Substitutions in a minibinder against a DUF1877 family protein

The target is a DUF1877 family protein from Micromonosporaceae: MAEQYLTAYVVDGAFPQAAAGLGEPVGEATLPGRHWHELTPAFRAWGLTALAELWSTPWNSPDDADPWPFPMYADPAHASRIDAELTAFDVERVHDSHELLPGGDDDAAEEVEWLLDEKFPTWFAAARTAGLGLYLLRDGAR

The starting binder has 63 residues: LSPEERLEIRYQIAKKIFNAGVRAGTLTREEFAEILAVFHEADPEKARRMLKRFNRYLARKAA

Predicted starting complex, target first:
Amino acid sequence: MAEQYLTAYVVDGAFPQAAAGLGEPVGEATLPGRHWHELTPAFRAWGLTALAELWSTPWNSPDDADPWPFPMYADPAHASRIDAELTAFDVERVHDSHELLPGGDDDAAEEVEWLLDEKFPTWFAAARTAGLGLYLLRDGAR
Amino acid sequence: LSPEERLEIRYQIAKKIFNAGVRAGTLTREEFAEILAVFHEADPEKARRMLKRFNRYLARKAA
Repeated sequence: MAEQYLTAYVVDGAFPQAAAGLGEPVGEATLPGRHWHELTPAFRAWGLTALAELWSTPWNSPDDADPWPFPMYADPAHASRIDAELTAFDVERVHDSHELLPGGDDDAAEEVEWLLDEKFPTWFAAARTAGLGLYLLRDGAR
Repeated sequence: LSPEERLEIRYQIAKKIFNAGVRAGTLTREEFAEILAVFHEADPEKARRMLKRFNRYLARKAA
């Protein structure tokens, strides 16, 4: 089965230059299927604007780049805005609007719910507690 | 069909029943208990996540 993988690191330092030397990840998620870049419009529709910006912006990449693996970085201020968005978010909207998801099915909604209700909140809380940023790498099946 | 394949079918059916009941506001505790048993057999973590969803559903109905 085709899968993507998301790995999260609380980054020591204000602005990481490369993935090397990241240390131990604070968490991981498996994303079934290949179309997870298409979450950006759903995040925007749900008012998760800072998250959508993170999800759609490859870190340290030239304009018009479409890198794979897909690196994402939220500095401490950006991470704080995402944490606030997630705290206010009614996660049942994922299931109420599942047709906005790639494939438009209940399996995708379950995984996005877990990502928004447990994974991201845990990871961004770890970054906030440390006073640091969060680096995310999306890899696997393109 | 293997036992694993039969369980997957039961899980998918239970999920459809759950989602329909939540959307319509008609899901009962008794129906959920039957659904939860299927989820727990398939994967206890799925059962835990679905229980969280059911509790949110109950809170919304009580409001």

The site is a helical, strongly acidic surface. Target residues Glu92, Asp106, Asp107, Glu110, Glu111, Glu113, Asp117 and Glu118 lie alongside Val91, His95, His98 and Trp114, and the binder faces them with helices 1 and 3. Below, residues numbered 90 or higher belong to the target, and the rest to the binder.

All structures and effects on binding are computed, and none has been checked by experiment. Each step modifies the template, meaning the best design so far.

We begin with Glu8→Phe/Tyr11→Phe, which looks like a wash in the prediction. Both positions are on helix 1. Position 8 has no stable contact before or after, while removing the Tyr11 hydroxyl costs a hydrogen bond to target Glu110. That bond appears dispensable, and the starting design remains the template.

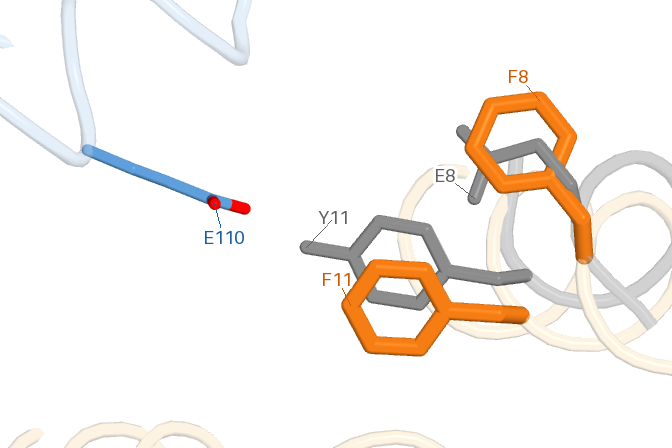
Glu8→Phe/Tyr11→Phe and target Glu110, with old side chains in gray, new ones in orange and target residues in blue. Each close-up shows one of several predicted models, with close polar atoms joined by dashes; only those that persist from model to model count as bonds in the text.

If Arg23→Asn is tested, it should come out about level with the template. On helix 1, Arg23 forms a hydrogen bond to target His98 and a salt bridge with Asp106. The shorter, neutral asparagine keeps neither, so even a well-matched charge pair may add little.

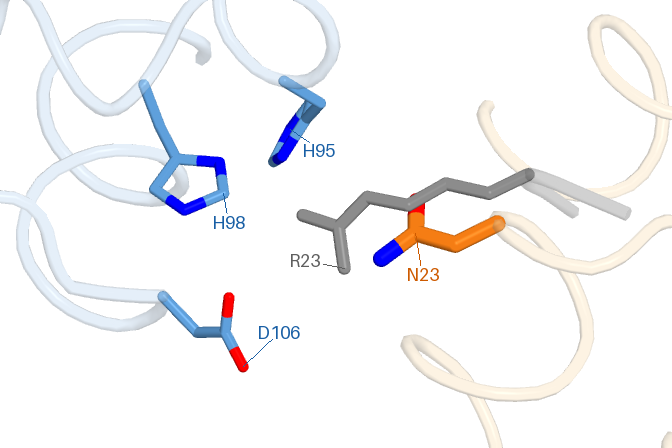
Arg23→Asn with target His95, His98 and Asp106.

With Glu4→Phe/Tyr11→Phe, predicted binding is essentially unaffected. Position 4, early in helix 1, does not engage the target with either side chain. Position 11 again gives up its hydrogen bond to Glu110 at no apparent cost.

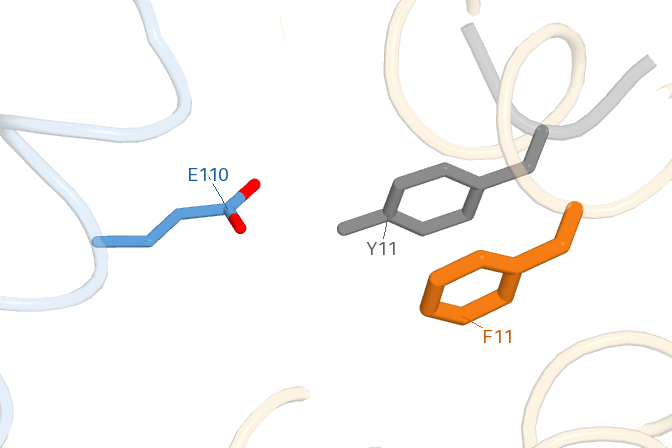
Tyr11→Phe with target Glu110.

Lys52→Glu yields a binder expected to grip less firmly than the template. Lys52, on helix 3, pairs with target Asp117 and Glu118. The variant cannot be placed reliably, but repulsion is a reasonable inference when an acid replaces a base among carboxylates.

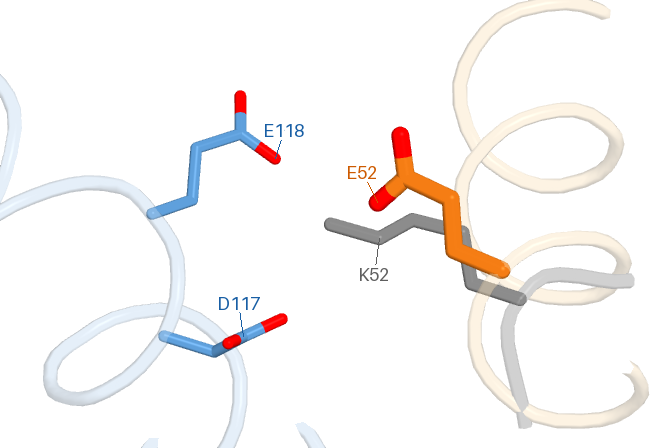
Lys52→Glu with target Asp117 and Glu118.

The Met50→Gln mutant looks, as modeled, like a long step backward. Met50 on helix 3 has no lasting hold on the target, and the variant's binding position is uncertain, so contacts do not explain the loss.

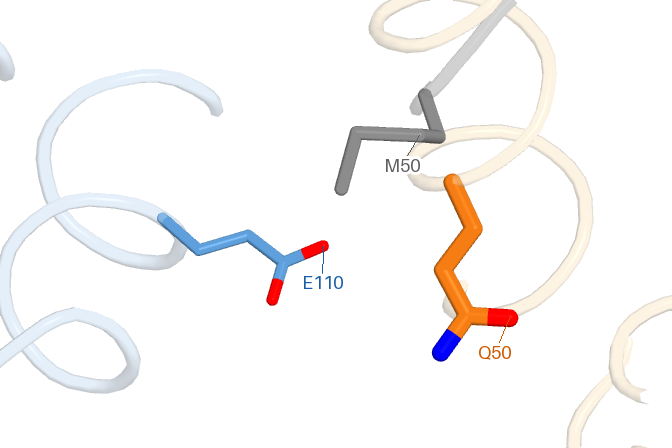
Met50→Gln with target Glu110.

Put to the test, Gln12→Phe should roughly match the template. Gln12 on helix 1 only grazes target Asp107, and the phenylalanine finds no regular partner. An aromatic ring presumably has little to offer beside that carboxylate.

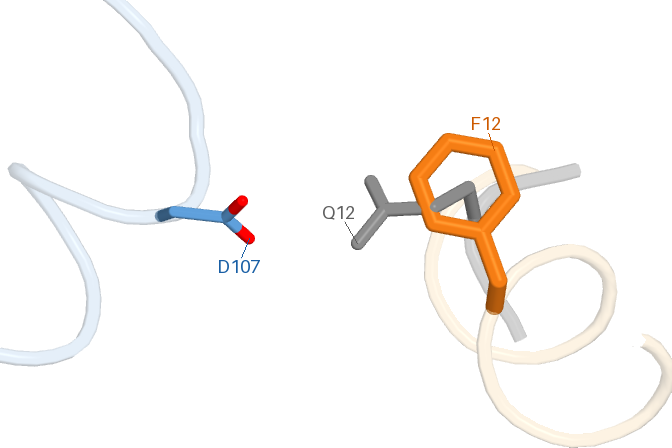
Gln12→Phe with target Asp107.

As for Arg48→Tyr, computed binding suffers badly. Arg48 on helix 3 forms a salt bridge with target Glu118, and the mutant has no well-defined bound arrangement. Tyrosine can donate a hydrogen bond, but it lacks the positive charge that probably matters here.

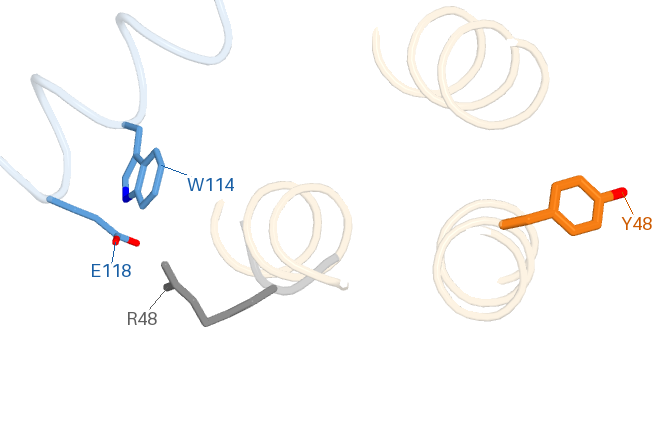
Arg48→Tyr laid onto the template's pose, with target Trp114 and Glu118.

Lys46→Tyr yields a binder predicted to grip the target more firmly. Lys46 on helix 3 has no steady partner, whereas the tyrosine rests against target Glu110 and hydrogen-bonds to it. Meanwhile, binder Asn19 shifts its hydrogen bond from Asp106 to Glu110, and binder Lys15 loses its salt bridge to Glu110. A ring that offers both packing and a polar tip seems more useful than an unpaired charge. This design becomes the template.

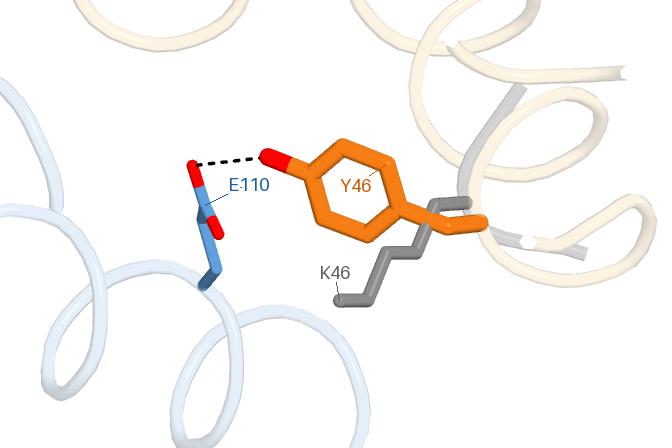
Lys46→Tyr with target Glu110.

Honestly, the Arg56→Tyr mutant looks like a major setback in the prediction. Arg56 on helix 3 lies against target Val91 and forms salt bridges with Glu92, Glu113 and Asp117. No dependable complex emerges with tyrosine, plausibly because a neutral ring cannot balance this acidic cluster.

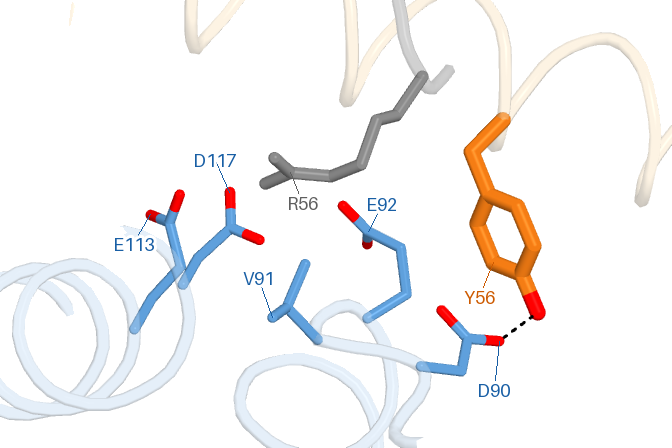
Arg56→Tyr with target Val91, Glu92, Glu113 and Asp117.

If Arg56→Asn is tested, it should come out far behind the template. The same arginine contacts are at stake, and the placement is again unresolved. Since neither a small amide nor a large ring serves, the position probably needs charge together with reach.

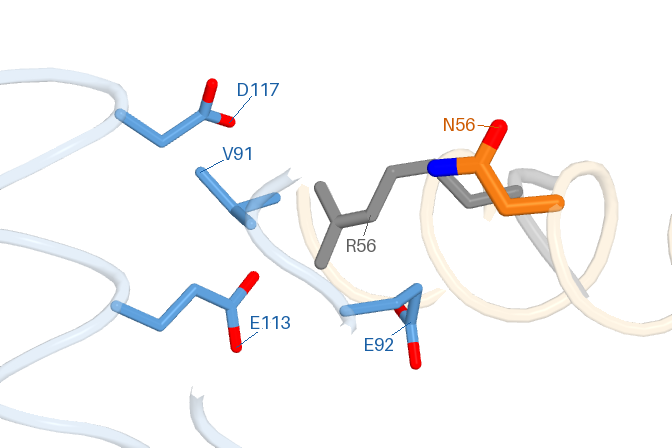
Arg56→Asn with target Val91, Glu92, Glu113 and Asp117.

With Lys52→Asn/Arg60→Tyr, predicted binding falls sharply. In the template, Lys52 bridges target Asp117 and Glu118, while Arg60, near the end of helix 3, leans on Glu92 and pairs with Asp96. The variant lacks both charges and has no clear fit, and the cost cannot be divided between the substitutions.

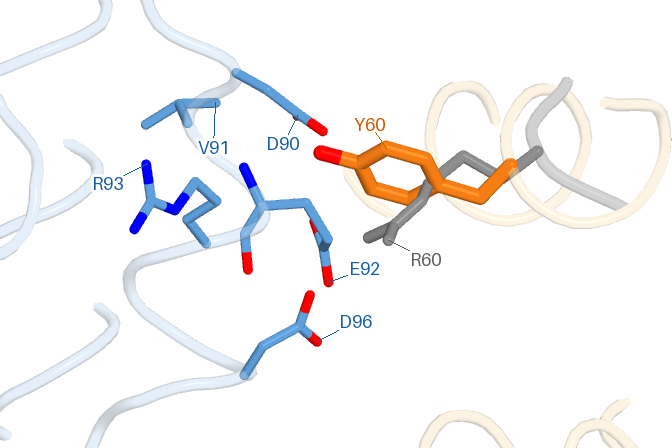
Arg60→Tyr laid onto the template's pose, with target Val91, Glu92, Arg93 and Asp96.

Glu45→Ala/Arg49→Met gives a binder expected to hold less firmly. Both original helix 3 residues pack against target Trp114, and Arg49 also hydrogen-bonds to the backbone of Glu110. Removing Glu45 might ease repulsion from nearby Glu118, but alanine offers little packing surface and methionine cannot donate that hydrogen bond. These losses may dominate, though the new contacts are too uncertain to read.

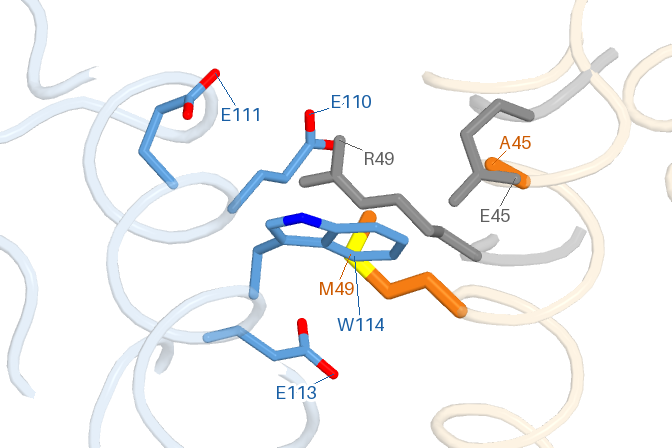
Glu45→Ala/Arg49→Met with target Glu110, Glu111, Glu113 and Trp114.

The modeled Lys52→Tyr/Arg60→Tyr mutant looks like a large step backward. The charges facing target Asp117, Glu118 and Asp96 are gone, and the binder finds no convincing position. Alongside Tyr60, aromatic bulk at position 52 apparently cannot stand in for lysine either.

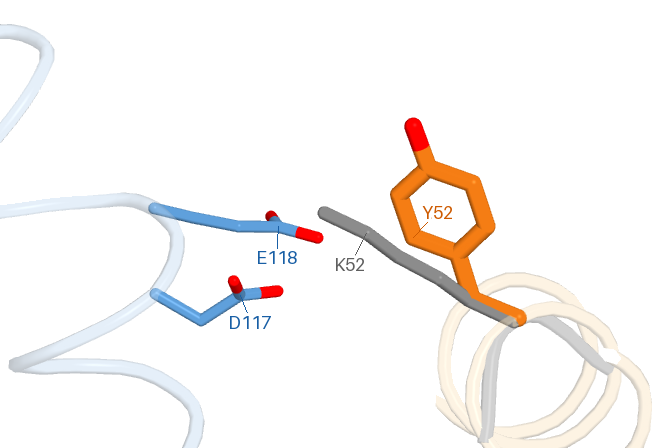
Lys52→Tyr laid onto the template's pose, with target Asp117 and Glu118.

In a test, Arg53→Pro/Arg60→Glu should trail the template by a wide margin. Arg53 on helix 3 pairs with target Glu92 and meets His95 through packing and a hydrogen bond. With no trustworthy structure for the complex, either substitution could be responsible: proline may disrupt the helix, and Glu60 may repel target Glu92 and Asp96.

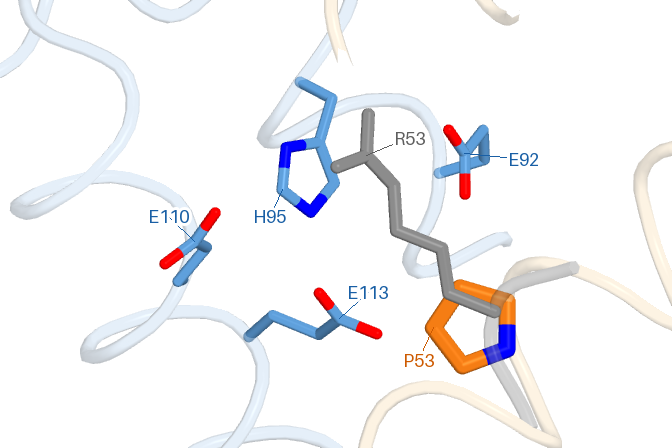
Arg53→Pro laid onto the template's pose, with target Glu92, His95, Glu110 and Glu113.

In the case of Arg23→Asn/Arg56→Met, computed binding suffers greatly. The salt bridges from Arg23 to target Asp106 and from Arg56 to its acidic cluster can no longer form, and the binding geometry is in doubt. Arg23→Asn alone is neutral in the starting design, which points toward position 56. Methionine is long and flexible, but carries no charge.

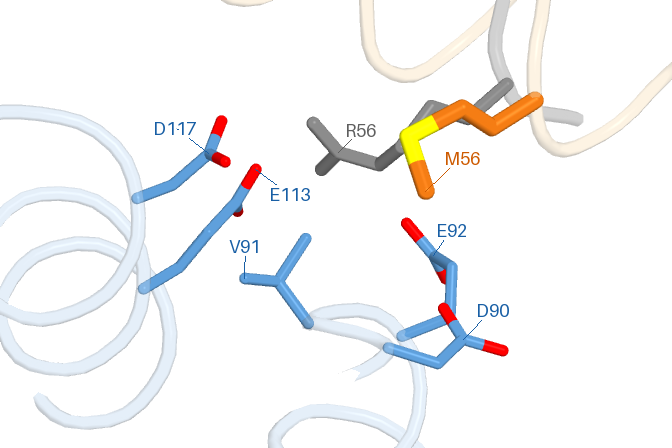
Arg56→Met with target Val91, Glu92, Glu113 and Asp117.

Arg53→Leu yields a binder predicted to grip far less firmly. Leucine cannot reproduce the salt bridge to target Glu92 or the hydrogen bond to His95, and the variant has no settled placement. Because leucine suits helices well, this result suggests that the arginine side chain itself matters.

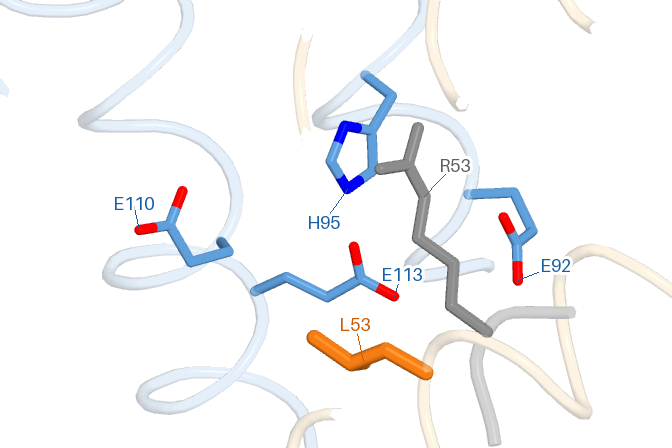
Arg53→Leu with target Glu92, His95, Glu110 and Glu113.

Arg23→Asn, now alone on the Tyr46 template, looks like a wash in the model. The salt bridge to target Asp106 dwindles to a glancing touch. Elsewhere, binder Arg56 gains packing against Glu92 as Arg53 loses its salt bridge there, hinting that the value of Arg53 goes beyond that pairing. The template keeps Arg23.

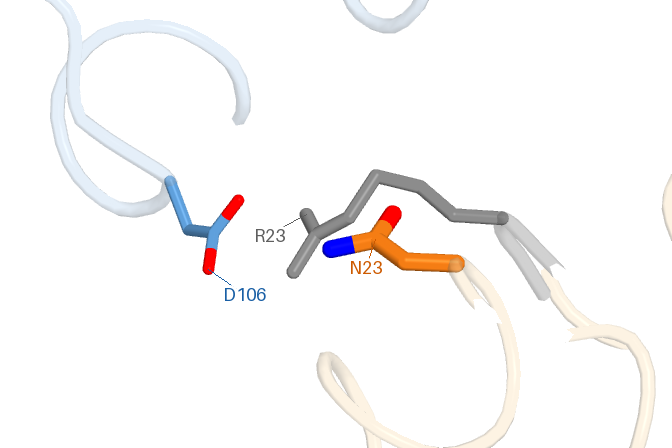
Arg23→Asn with target Asp106.

If Asn19→Arg/Met50→Gln is tested, it should come out far ahead of the template. On helix 1, Asn19 packs against target Asp106 and hydrogen-bonds to Glu110. Arginine keeps the packing and forms salt bridges with Asp107 and Glu110. Position 50 goes from brushing Glu110 and Glu113 to brushing only Glu110, and binder Arg53 loses its hydrogen bond to His95.

A long, positive side chain reaching between acids is a plausible source of the gain, but Arg19 is never tried alone. Met50→Gln by itself is predicted to be very harmful in the starting design, so its effect may depend on the surrounding sequence. The credit goes to the pair, and both enter the template.

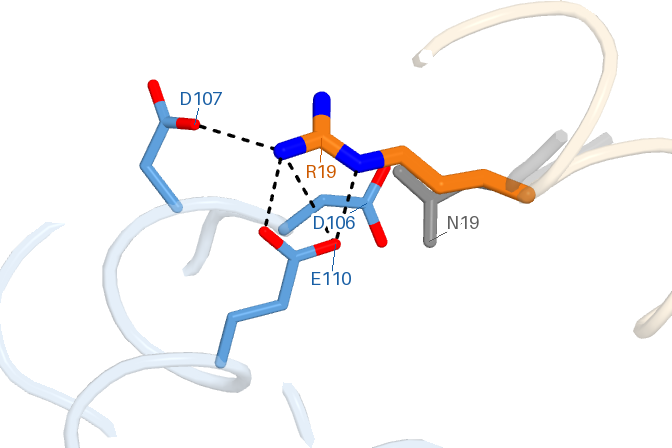
Asn19→Arg with target Asp106, Asp107 and Glu110.

With Val22→Ile, predicted binding is about the same. Val22 on helix 1 only skims target Glu92, and the slightly larger isoleucine makes no persistent contact. The substitution is not carried forward.

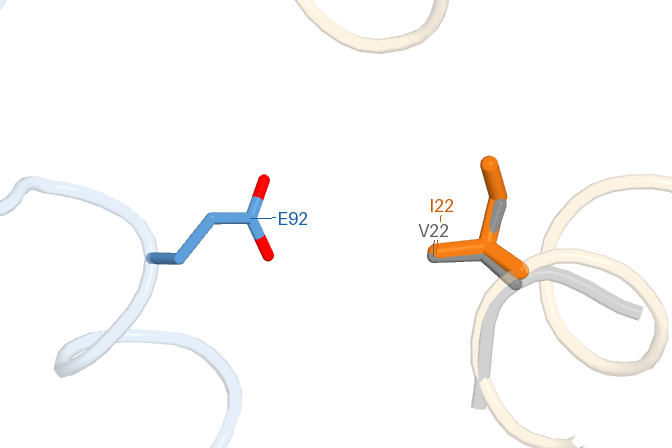
Val22→Ile with target Glu92.

The best design overall carries Asn19→Arg/Lys46→Tyr/Met50→Gln. Its interface is modeled with confidence, and it is predicted to bind far better than the starting design.

Its sequence is: LSPEERLEIRYQIAKKIFRAGVRAGTLTREEFAEILAVFHEADPEYARRQLKRFNRYLARKAA

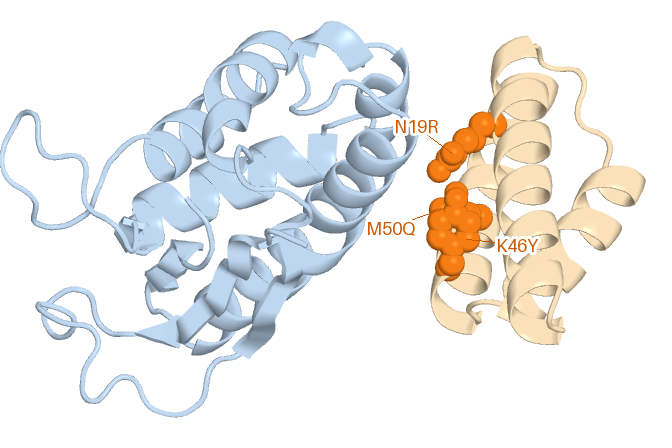
The final complex, with the target in pale blue, the binder in pale orange and the side chains changed from the start as orange spheres.

For this target, the predictions favor long, positive side chains placed where they can reach carboxylates. Helix 3 carries most of the interface. Arg48 and Lys52 meet target Glu118, with Lys52 also reaching Asp117. Arg53 and Arg60 pair with Glu92, and Arg56 lies against Val91 among Glu92, Glu113 and Asp117. Glu45 and Arg49 cover Trp114, while Arg49 also engages Glu111 and the Glu110 backbone. Around target Glu110, the preferred residues are tyrosine at position 46 and, in combination with Gln50, arginine at position 19.

The predictions disfavor removing or reversing the positive charge at positions 48, 52, 53 and 56. They also argue for keeping Glu45, Arg49 and Arg60, though that evidence comes only from paired substitutions, and against introducing Gln50 on its own. The changes tried at helix 1 positions 4, 8, 11, 12, 22 and 23 are tolerated, but bring no expected gain.